The binder covers a patch of a DUF2795 domain-containing protein where a strand and its adjoining loop lie beside short stretches of helix. This surface offers a mix of hydrophobic side chains, charges and exposed backbone. All structures and binding outcomes here are computed predictions, and none has been measured in an experiment.

The target sequence is: MTREVKLNELTALLETATYPLSVETARAEFDDVRLVYADGSEPLATLLTRVNDEQFSSPDEAQSSIYSTIPVEGVGEPGQSEGEG

The binder is an antibody Fv that starts as: VH: QVQLQQSGPRLVRPSQTLSLTCAISGDSISSSFIYWSWIRQSPSRGLEWLGRTSVGRRWSNDYAVSVKSRITVNPDTSRNQFTLQLNSVTPEDTALYYCARSSILLGEDGGGGFAYWGQGTLVTVSS VL: QSALTQPASVSGSPGQSITISCTGTSSDVEKIGFVNWYQQHPDKAPKVLLYEDSERPSGVSSRFSGSKSGNTASLTISGLQAEDQADYHCSSFLRSRQRVFGGGTKLTVL

Computed backbone of the complex, before any changes:
């Protein structure tokens, strides 16, 4: 069952985990979470493959890392074309 | 507070390129989660989104299908501005052109909407 | 033709409530996403009135409310005032990565 989470709900989600929290454990624990944006969505587990951290010390640290990793590519593929026409 | 200031010519001849500039103050064109759009308005078509750009770790653009073959939106990070170029214009491109700012973040004040607009530039395409 | 259909005009008297609809009308039954509403007075840029279907930005009166059911969003203005006379636009971002606007609704306050 997929849980859809808005960015303003992310802190509450992260507070359900035990810290320090490894990125590997976070991916497993939140493997049912999909982050929702104004123009798209992506699995949180996918986003977490792009963080530079090996672990998070707190919910605030995890949120900051996740925020810094939400790129334009997470809301759609820039090179995808509907046609040349 | 974010402000968008437009500039550019108001008369363009058919077959030429329409070029407009939107200068940003109170924010950075490179701000995370932000898209910078061009939108036009005419009596016959109402509000029509043309395209957007985001400058983050990787530059990306989305364009409206109706103008995709003719449009380019270019960021200029050194001048904190972005431009619209619309090639091969016809009289049907006559409209009031706006630049606008939106965020992809939900749950924040105004999230997903165009909370900031430029002043508008009426562009006439005529011989 | 717009992927979002709005009535062309609506009118009401001061103190009344009115509702403006915004319905997705794609032949491919493309469901609309979050709907934003804009108010536009003559010779002014549009101003965001509602976002995420029903949320009000800071500074927007609680007389403005929104809802969405299925593929139809609604803007309700209660306690209608003369200053509410304006054009109203809905907008949504589609899965096809196209931002669309409705055709607009002219509200006249009689």
């Amino acid at each position: 069952m997929t849980r859809e989470v808005k960015l303003n709900e992310l802190t509450a989600l992260l507070e359900t985990a035990t810290y320090p929290l490894s990125v590997e454990t976070a991916r497993a624990e939140f493997d049912d979470v999909r982050l929702v944006y104004a123009d798209g969505s992506e699995p949180l587990a996918t986003l977490l493959t792009r963080v530079n951290d090996e672990q998070f010390s707190s919910p605030d640290e995890a949120q900051s890392s996740i925020y810094s990793t939400i790129p334009v590519e997470g809301v759609g593929e820039p090179g995808q074309s509907e046609g040349e026409g | 507070q974010v402000q968008l200031q437009q500039s550019g010519p108001r008369l363009v001849r058919p077959s030429q390129t329409l070029s407009l500039t939107c200068a940003i103050s109170g924010d950075s064109i490179s701000s995370s989660f932000i898209y910078w759009s061009w939108i036009r308005q005419s009596p016959s078509r109402g509000l029509e989104w043309l395209g957007r750009t985001s400058v983050g770790r990787r530059w990306s653009n989305d364009y409206a299908v109706s103008v995709k073959s003719r449009i380019t939106v270019n960021p200029d990070t050194s001048r904190n501005q972005f431009t619209l170029q619309l090639n091969s214009v016809t009289p049907e491109d006559t409209a009031l052109y706006y630049c606008a700012r939106s965020s992809i973040l939900l749950g924040e004040d105004g999230g997903g909407g165009f909370a900031y607009w430029g002043q508008g530039t009426l562009v006439t395409v005529s011989s | 033709q717009s992927a979002l259909t709005q009535p062309a005009s609506v009118s009401g008297s001061p103190g009344q409530s009115i509702t403006i609809s915004c319905t997705g009308t794609s032949s491919d039954v493309e469901k609309i996403g979050f709907v934003n509403w804009y108010q536009q007075h003559p010779d002014k840029a549009p101003k965001v009135l509602l976002y995420e279907d029903s949320e009000r930005p800071s500074g927007v009166s609680s007389r403005f409310s929104g809802s969405k059911s299925g593929n139809t969003a609604s803007l309700t203005i209660s306690g209608l005032q003369a200053e509410d006379q304006a054009d109203y636009h809905c907008s949504s971002f589609l899965r096809s990565r196209q931002r669309v606007f409705g055709g607009g609704t002219k509200l006249t306050v009689l």

Numbering runs sequentially along each chain, and residues without a heavy-chain or light-chain label belong to the target. At the start, CDR-H3 lies against K6, L7 and V36 to A38, while CDR-H1 meets Y67 and I70. Each design modifies the best sequence so far, called the parent sequence.

## Design 1: CDR-H1 and CDR-L3

Heavy-chain F33I replaces a ring resting on Y67 and I70, and light-chain R97N replaces an arginine that touches G76 and hydrogen-bonds to the V75 backbone. The pair is predicted to be neutral, so the parent sequence stays.

The isoleucine keeps only Y67, and the asparagine just grazes P71, V72 and G74. Gains in the shifted pose, such as heavy-chain W59 against E73, may offset the losses.

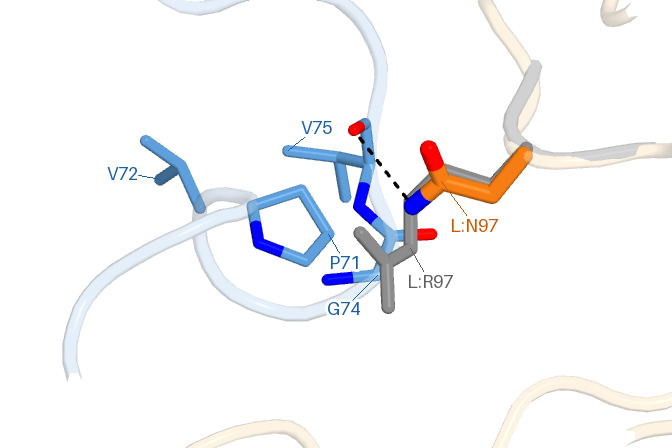
Light-chain R97N is shown near P71, V72, G74 and V75, with the old binder overlaid on the new pose, the old side chain gray, the new one orange and target residues blue. Each close-up shows one of several predicted models, with close polar atoms joined by dashes; the text counts only contacts that most of the models share.

## Design 2: Three loops

Heavy-chain F33I returns with heavy-chain I104L, at a residue touching Y37 and V75, and light-chain F93Y, at a ring against D39. This design is predicted to bind more tightly and becomes the parent sequence.

The leucine contacts Y37 and D39 while keeping its backbone bond to A38, and the tyrosine adds a hydrogen bond to the G40 backbone. Its hydroxyl may help, but no substitution is tested alone.

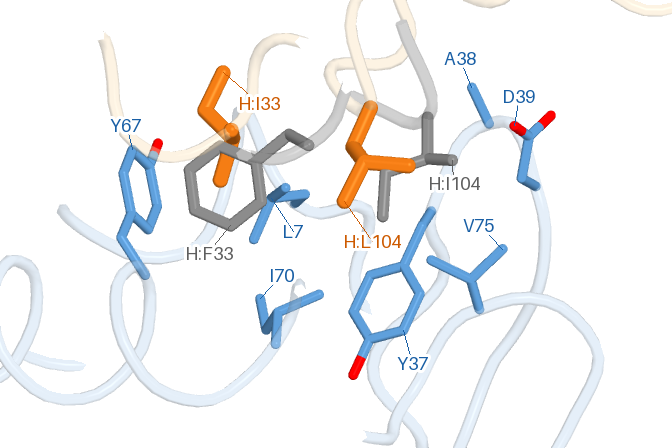
Heavy-chain I104L and F33I appear with Y37, A38, D39, Y67 and I70.

## Design 3: Neighbors in CDR-H2

Heavy-chain S54L and V55L enlarge a serine that grazes P71 and a valine with no steady contact. The predicted effect is strongly positive, and both are carried forward.

Heavy-chain L54 now sits against P71, whose nonpolar ring plausibly suits leucine, while heavy-chain L55 only brushes it. The pose also shifts, bringing heavy-chain Y35 to D39 and heavy-chain R57 to N52.

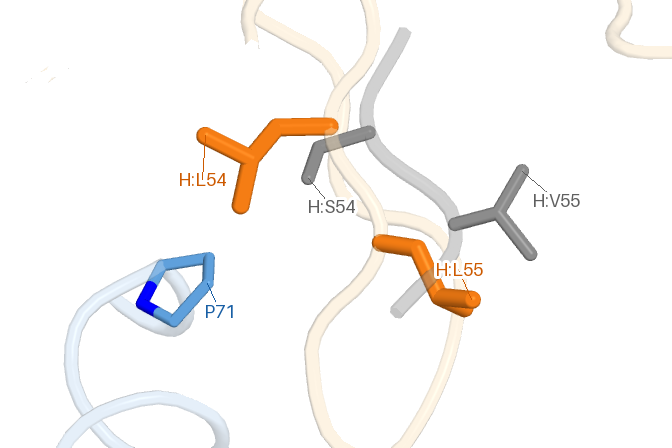
Heavy-chain S54L and V55L are shown with P71.

## Design 4: Within CDR-H3

Heavy-chain S103G removes a side chain that skims A38, and heavy-chain L106I reshapes one nestled among K6, V36, Y37 and A38. Predicted binding is essentially unchanged, and neither is kept.

The isoleucine holds the same partners, suggesting that this site accepts either branched hydrophobic shape.

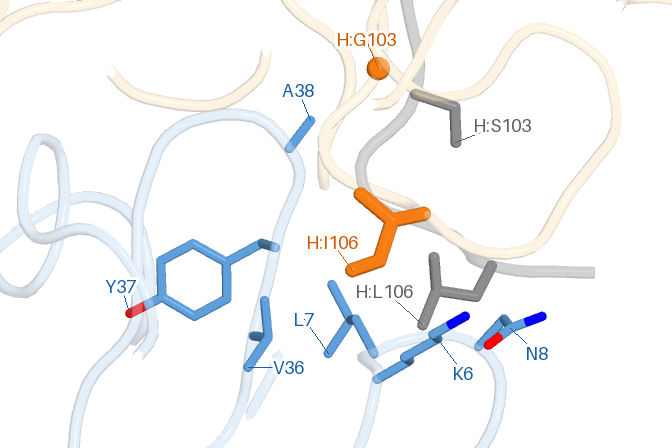
Heavy-chain L106I and S103G appear with K6 to N8 and V36 to A38.

## Design 5: Shape in CDR-H2

Heavy-chain L54I alters the leucine on P71, while heavy-chain G56H replaces a glycine lightly touching S68 and P71. The combination is predicted to be severely deleterious and is dropped.

No reliable pose emerges, so contacts cannot explain the result. The loop may need glycine's small size or backbone freedom, though the isoleucine could also be responsible.

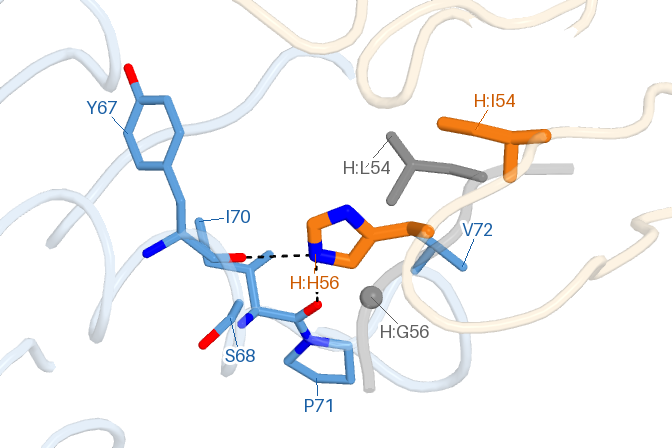
Heavy-chain G56H and L54I are shown with Y67, S68, I70, P71 and V72.

## Design 6: Two light-chain positions

Light-chain F34Y adds a hydroxyl to a ring against V36 and A38, and light-chain R97K replaces an arginine now bonded to the E73 backbone. The predicted effect is neutral, leaving the parent sequence in place.

The lysine forms a salt bridge with E73, but the tyrosine only skims K6 and V36. The gain and loss may cancel.

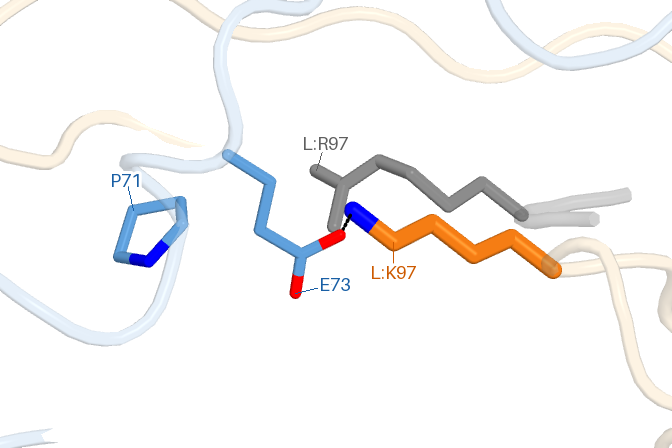
Light-chain R97K appears with P71 and E73.

## Design 7: CDR-H2 and CDR-L3

Heavy-chain L54E puts a charge at the P71 contact, and heavy-chain R57G removes an arginine engaging R50, N52, S68 and T69. Light-chain Y93F deletes the hydroxyl bonded to G40. The design is predicted to bind more weakly and is set aside.

The glutamate still meets P71, but the glycine keeps only the backbone bond to S68. The phenylalanine reaches G76 and P78 while losing the G40 bond. Lost polar contacts are a likely cost.

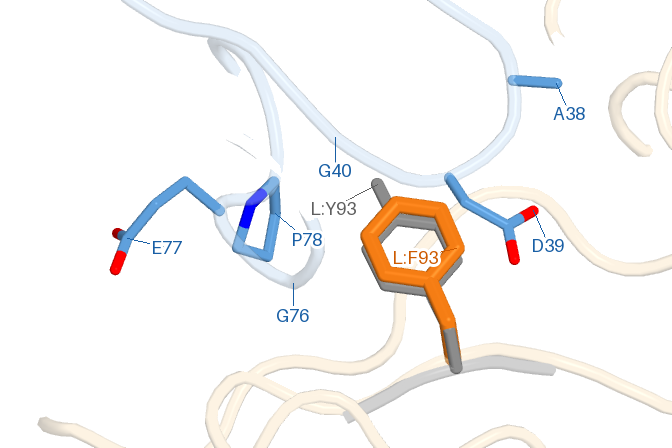
Light-chain Y93F is shown with D39, G40, G76 and P78, with the old binder overlaid on the new pose.

## Design 8: Two ring side chains

Heavy-chain N61F replaces a residue that brushes E77, and light-chain Y93H changes the ring lying along A38, D39 and G40. Together they are predicted to be neutral and are not retained.

The phenylalanine finds no steady partner. The histidine stays against D39 and bonds to the A38 backbone, perhaps compensating for the lost G40 bond.

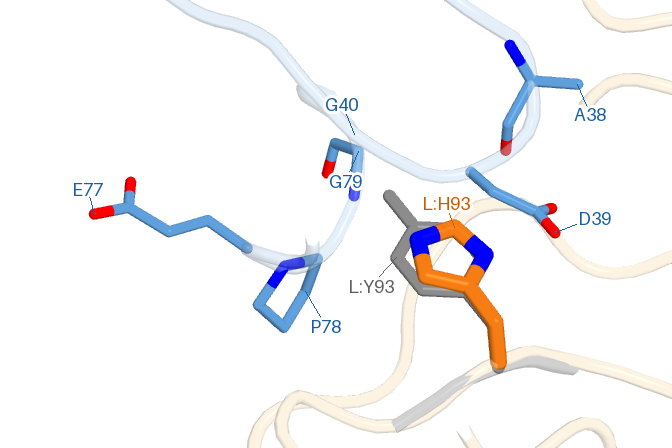
Light-chain Y93H appears with A38 to G40 and E77 to G79, with the old binder overlaid on the new pose.

## Design 9: CDR-H1 and CDR-H2

Heavy-chain I33F restores the original ring at the Y67 contact, and heavy-chain S60I replaces a serine bonded to the P71 backbone. The predicted effect is negative, so the parent sequence stands.

The ring adds I70 and P71, and the isoleucine meets V72. However, the serine's bond is gone, and heavy-chain R57 loses its N52 contact and S68 backbone bond. The extra packing apparently fails to repay these losses.

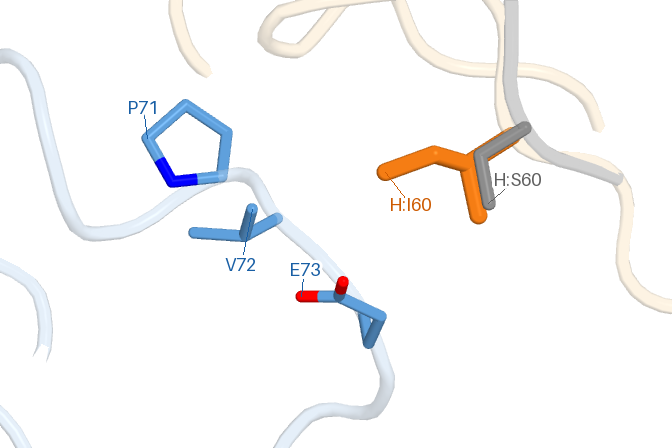
Heavy-chain S60I is shown with P71, V72 and E73, with the old binder overlaid on the new pose.

## Design 10: CDR-H1 and CDR-H3

Heavy-chain Y35L replaces a tyrosine that touches and hydrogen-bonds to D39, while heavy-chain G110P changes a glycine with no steady contact. The result is predicted to bind more tightly and becomes the parent sequence.

The leucine hardly reaches D39, and the proline has no steady partner. Nearby, however, heavy-chain L106 now bonds backbone to backbone with N8, and the heavy-chain G107 backbone gains a bond to N8. Proline may stiffen the loop in a favorable shape, although its effect is not isolated.

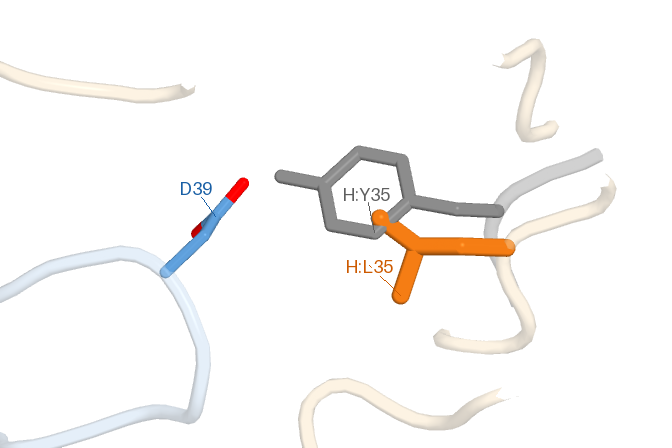
Heavy-chain Y35L appears with D39.

## Design 11: Around D39

Heavy-chain R52Y replaces an arginine now only grazing D39, and light-chain Y93H again changes the ring along A38 to G40. This pairing is predicted to be deleterious and is discarded.

The new tyrosine likewise grazes D39, and the histidine bonds to A38 as before. Its earlier neutral showing casts suspicion on removing a positive charge near D39, but the parent sequence has since changed.

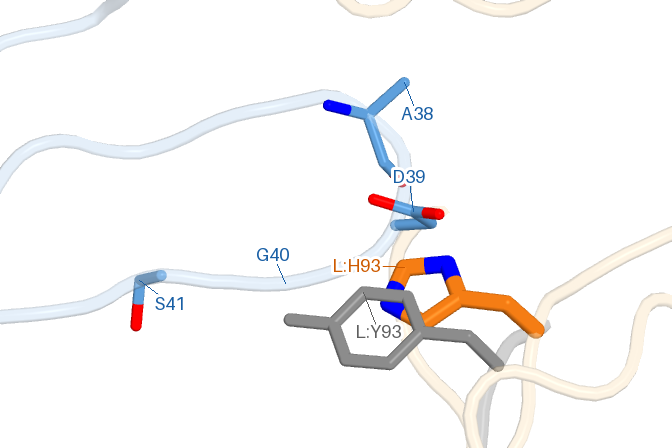
Light-chain Y93H is shown with A38, D39, G40 and S41.

## Design 12: CDR-H3 and CDR-L3

Heavy-chain G107H adds a side chain where the backbone bonds to N8, and light-chain Q98L changes a residue without steady contacts. The predicted effect is negative, and neither is kept.

The histidine touches K6 and N8 and hydrogen-bonds to K6. Meanwhile, heavy-chain L106 loses its backbone pairing with N8, and light-chain E52 loses its salt bridge with K6. The added bulk probably unseats the loop.

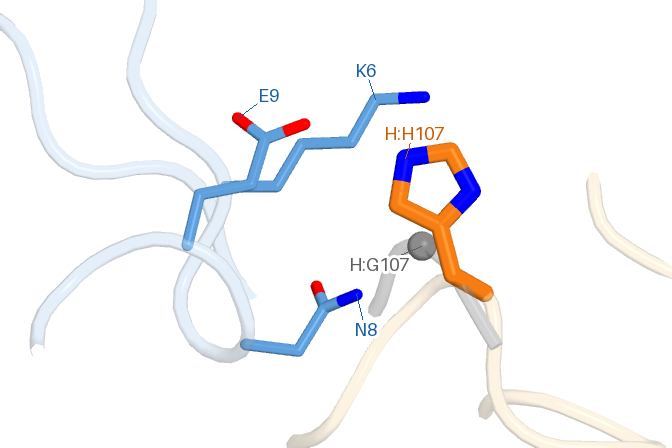
Heavy-chain G107H appears with K6, N8 and E9.

## Design 13: Aromatics in CDR-H2

Heavy-chain G56F replaces the glycine near S68 and P71, heavy-chain R58Y replaces an arginine skimming E84, and light-chain Q98N shortens a residue with no steady partner. The design is predicted to bind far more weakly and is dropped.

There is no dependable pose to interpret. Both designs that replace heavy-chain G56 end this way, which implicates that glycine without isolating it.

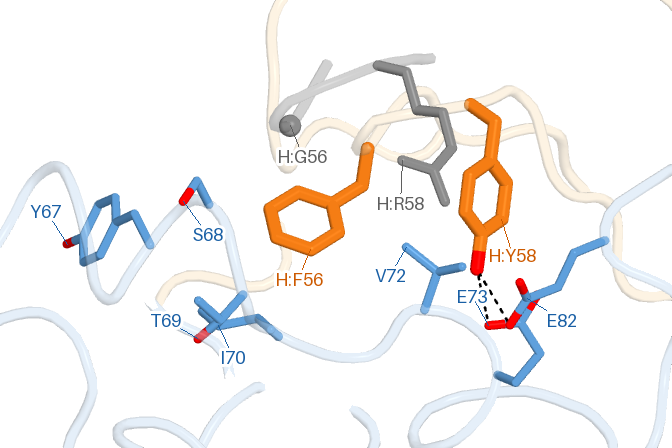
Heavy-chain G56F and R58Y are shown with Y67 to I70, V72, E73 and E82.

## Design 14: Changing charges

Heavy-chain L106K puts a charge among K6, V36, Y37 and A38, while light-chain R95T removes one with no steady contact. These substitutions are predicted to be deleterious, and the parent sequence stays.

The lysine loses A38 and the backbone pairing with N8, and the salt bridge from light-chain E52 to K6 disappears. A positive charge probably fits poorly in a largely nonpolar site beside K6.

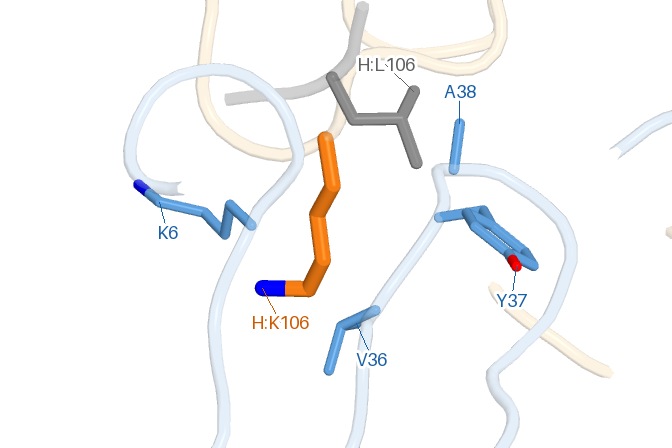
Heavy-chain L106K appears with K6, V36, Y37 and A38.

## Design 15: Tyrosine and isoleucine

Heavy-chain G107Y replaces the glycine bonded to N8, and light-chain R97I replaces an arginine loosely touching D39, I70, P71 and E73. The predicted effect is strongly negative, so both are rejected.

The tyrosine engages K6, but the backbone pairing of heavy-chain L106 with N8 is lost, as is the contact of heavy-chain L104 with I70. Histidine brings the same losses, again suggesting crowding. The isoleucine makes no steady contact and may add to the cost.

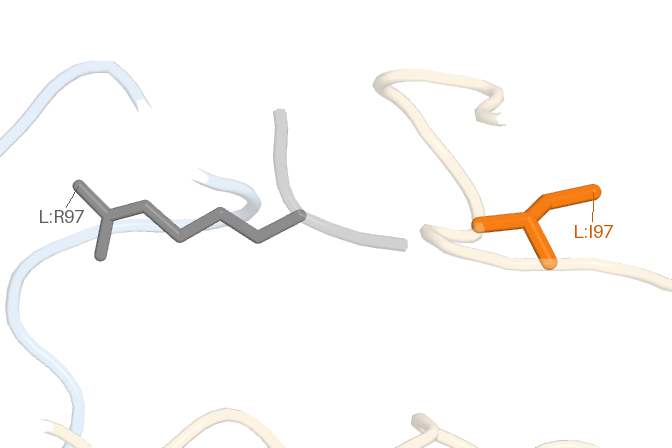
Light-chain R97I is shown with the old binder overlaid on the new pose and no target residue close enough to draw.

## What the predictions favor

Design 10 is the best overall and is predicted to bind far more tightly than the start. It carries heavy-chain F33I, Y35L, S54L, V55L, I104L and G110P, plus light-chain F93Y.

Its sequence is: VH: QVQLQQSGPRLVRPSQTLSLTCAISGDSISSSIILWSWIRQSPSRGLEWLGRTLLGRRWSNDYAVSVKSRITVNPDTSRNQFTLQLNSVTPEDTALYYCARSSLLLGEDPGGGFAYWGQGTLVTVSS VL: QSALTQPASVSGSPGQSITISCTGTSSDVEKIGFVNWYQQHPDKAPKVLLYEDSERPSGVSSRFSGSKSGNTASLTISGLQAEDQADYHCSSYLRSRQRVFGGGTKLTVL

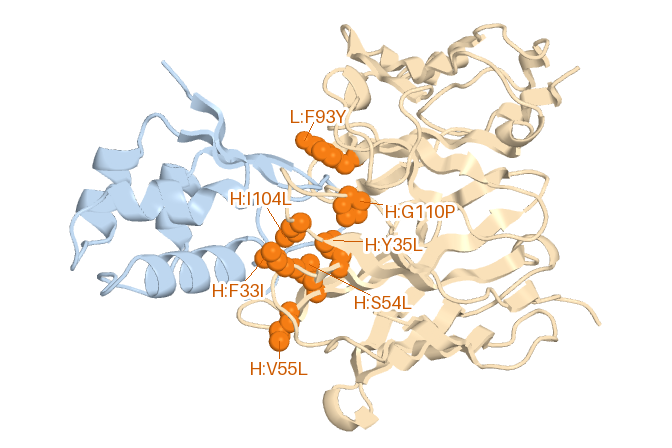
The final complex shows the target in pale blue, the binder in pale orange and side chains that differ from the start as orange spheres.

The predictions favor aliphatic side chains on this target's nonpolar patches. Heavy-chain L104, L105 and L106 cover the surface around L7 and V36 to A38, with isoleucine apparently tolerated at the last position. Heavy-chain I33 meets L7 and Y67, and heavy-chain L54 covers P71. Light-chain F34 rests on V36, and a ring at light-chain position 93 lies against D39.

Polar contacts complete the modelled interface. Heavy-chain R57 reaches R50, N52, S68 and T69, heavy-chain S60 bonds to the P71 backbone, light-chain E52 pairs with K6, and the CDR-H3 backbone holds N8.

Because the substitutions come in groups, individual warnings remain inferences. The predictions argue against bulk at heavy-chain G56 and G107, a positive charge at heavy-chain position 106, and removal of heavy-chain R57, S60 or possibly R52. New side-chain contacts seem a poor trade when they disturb the backbone hydrogen bonds that seat the loops.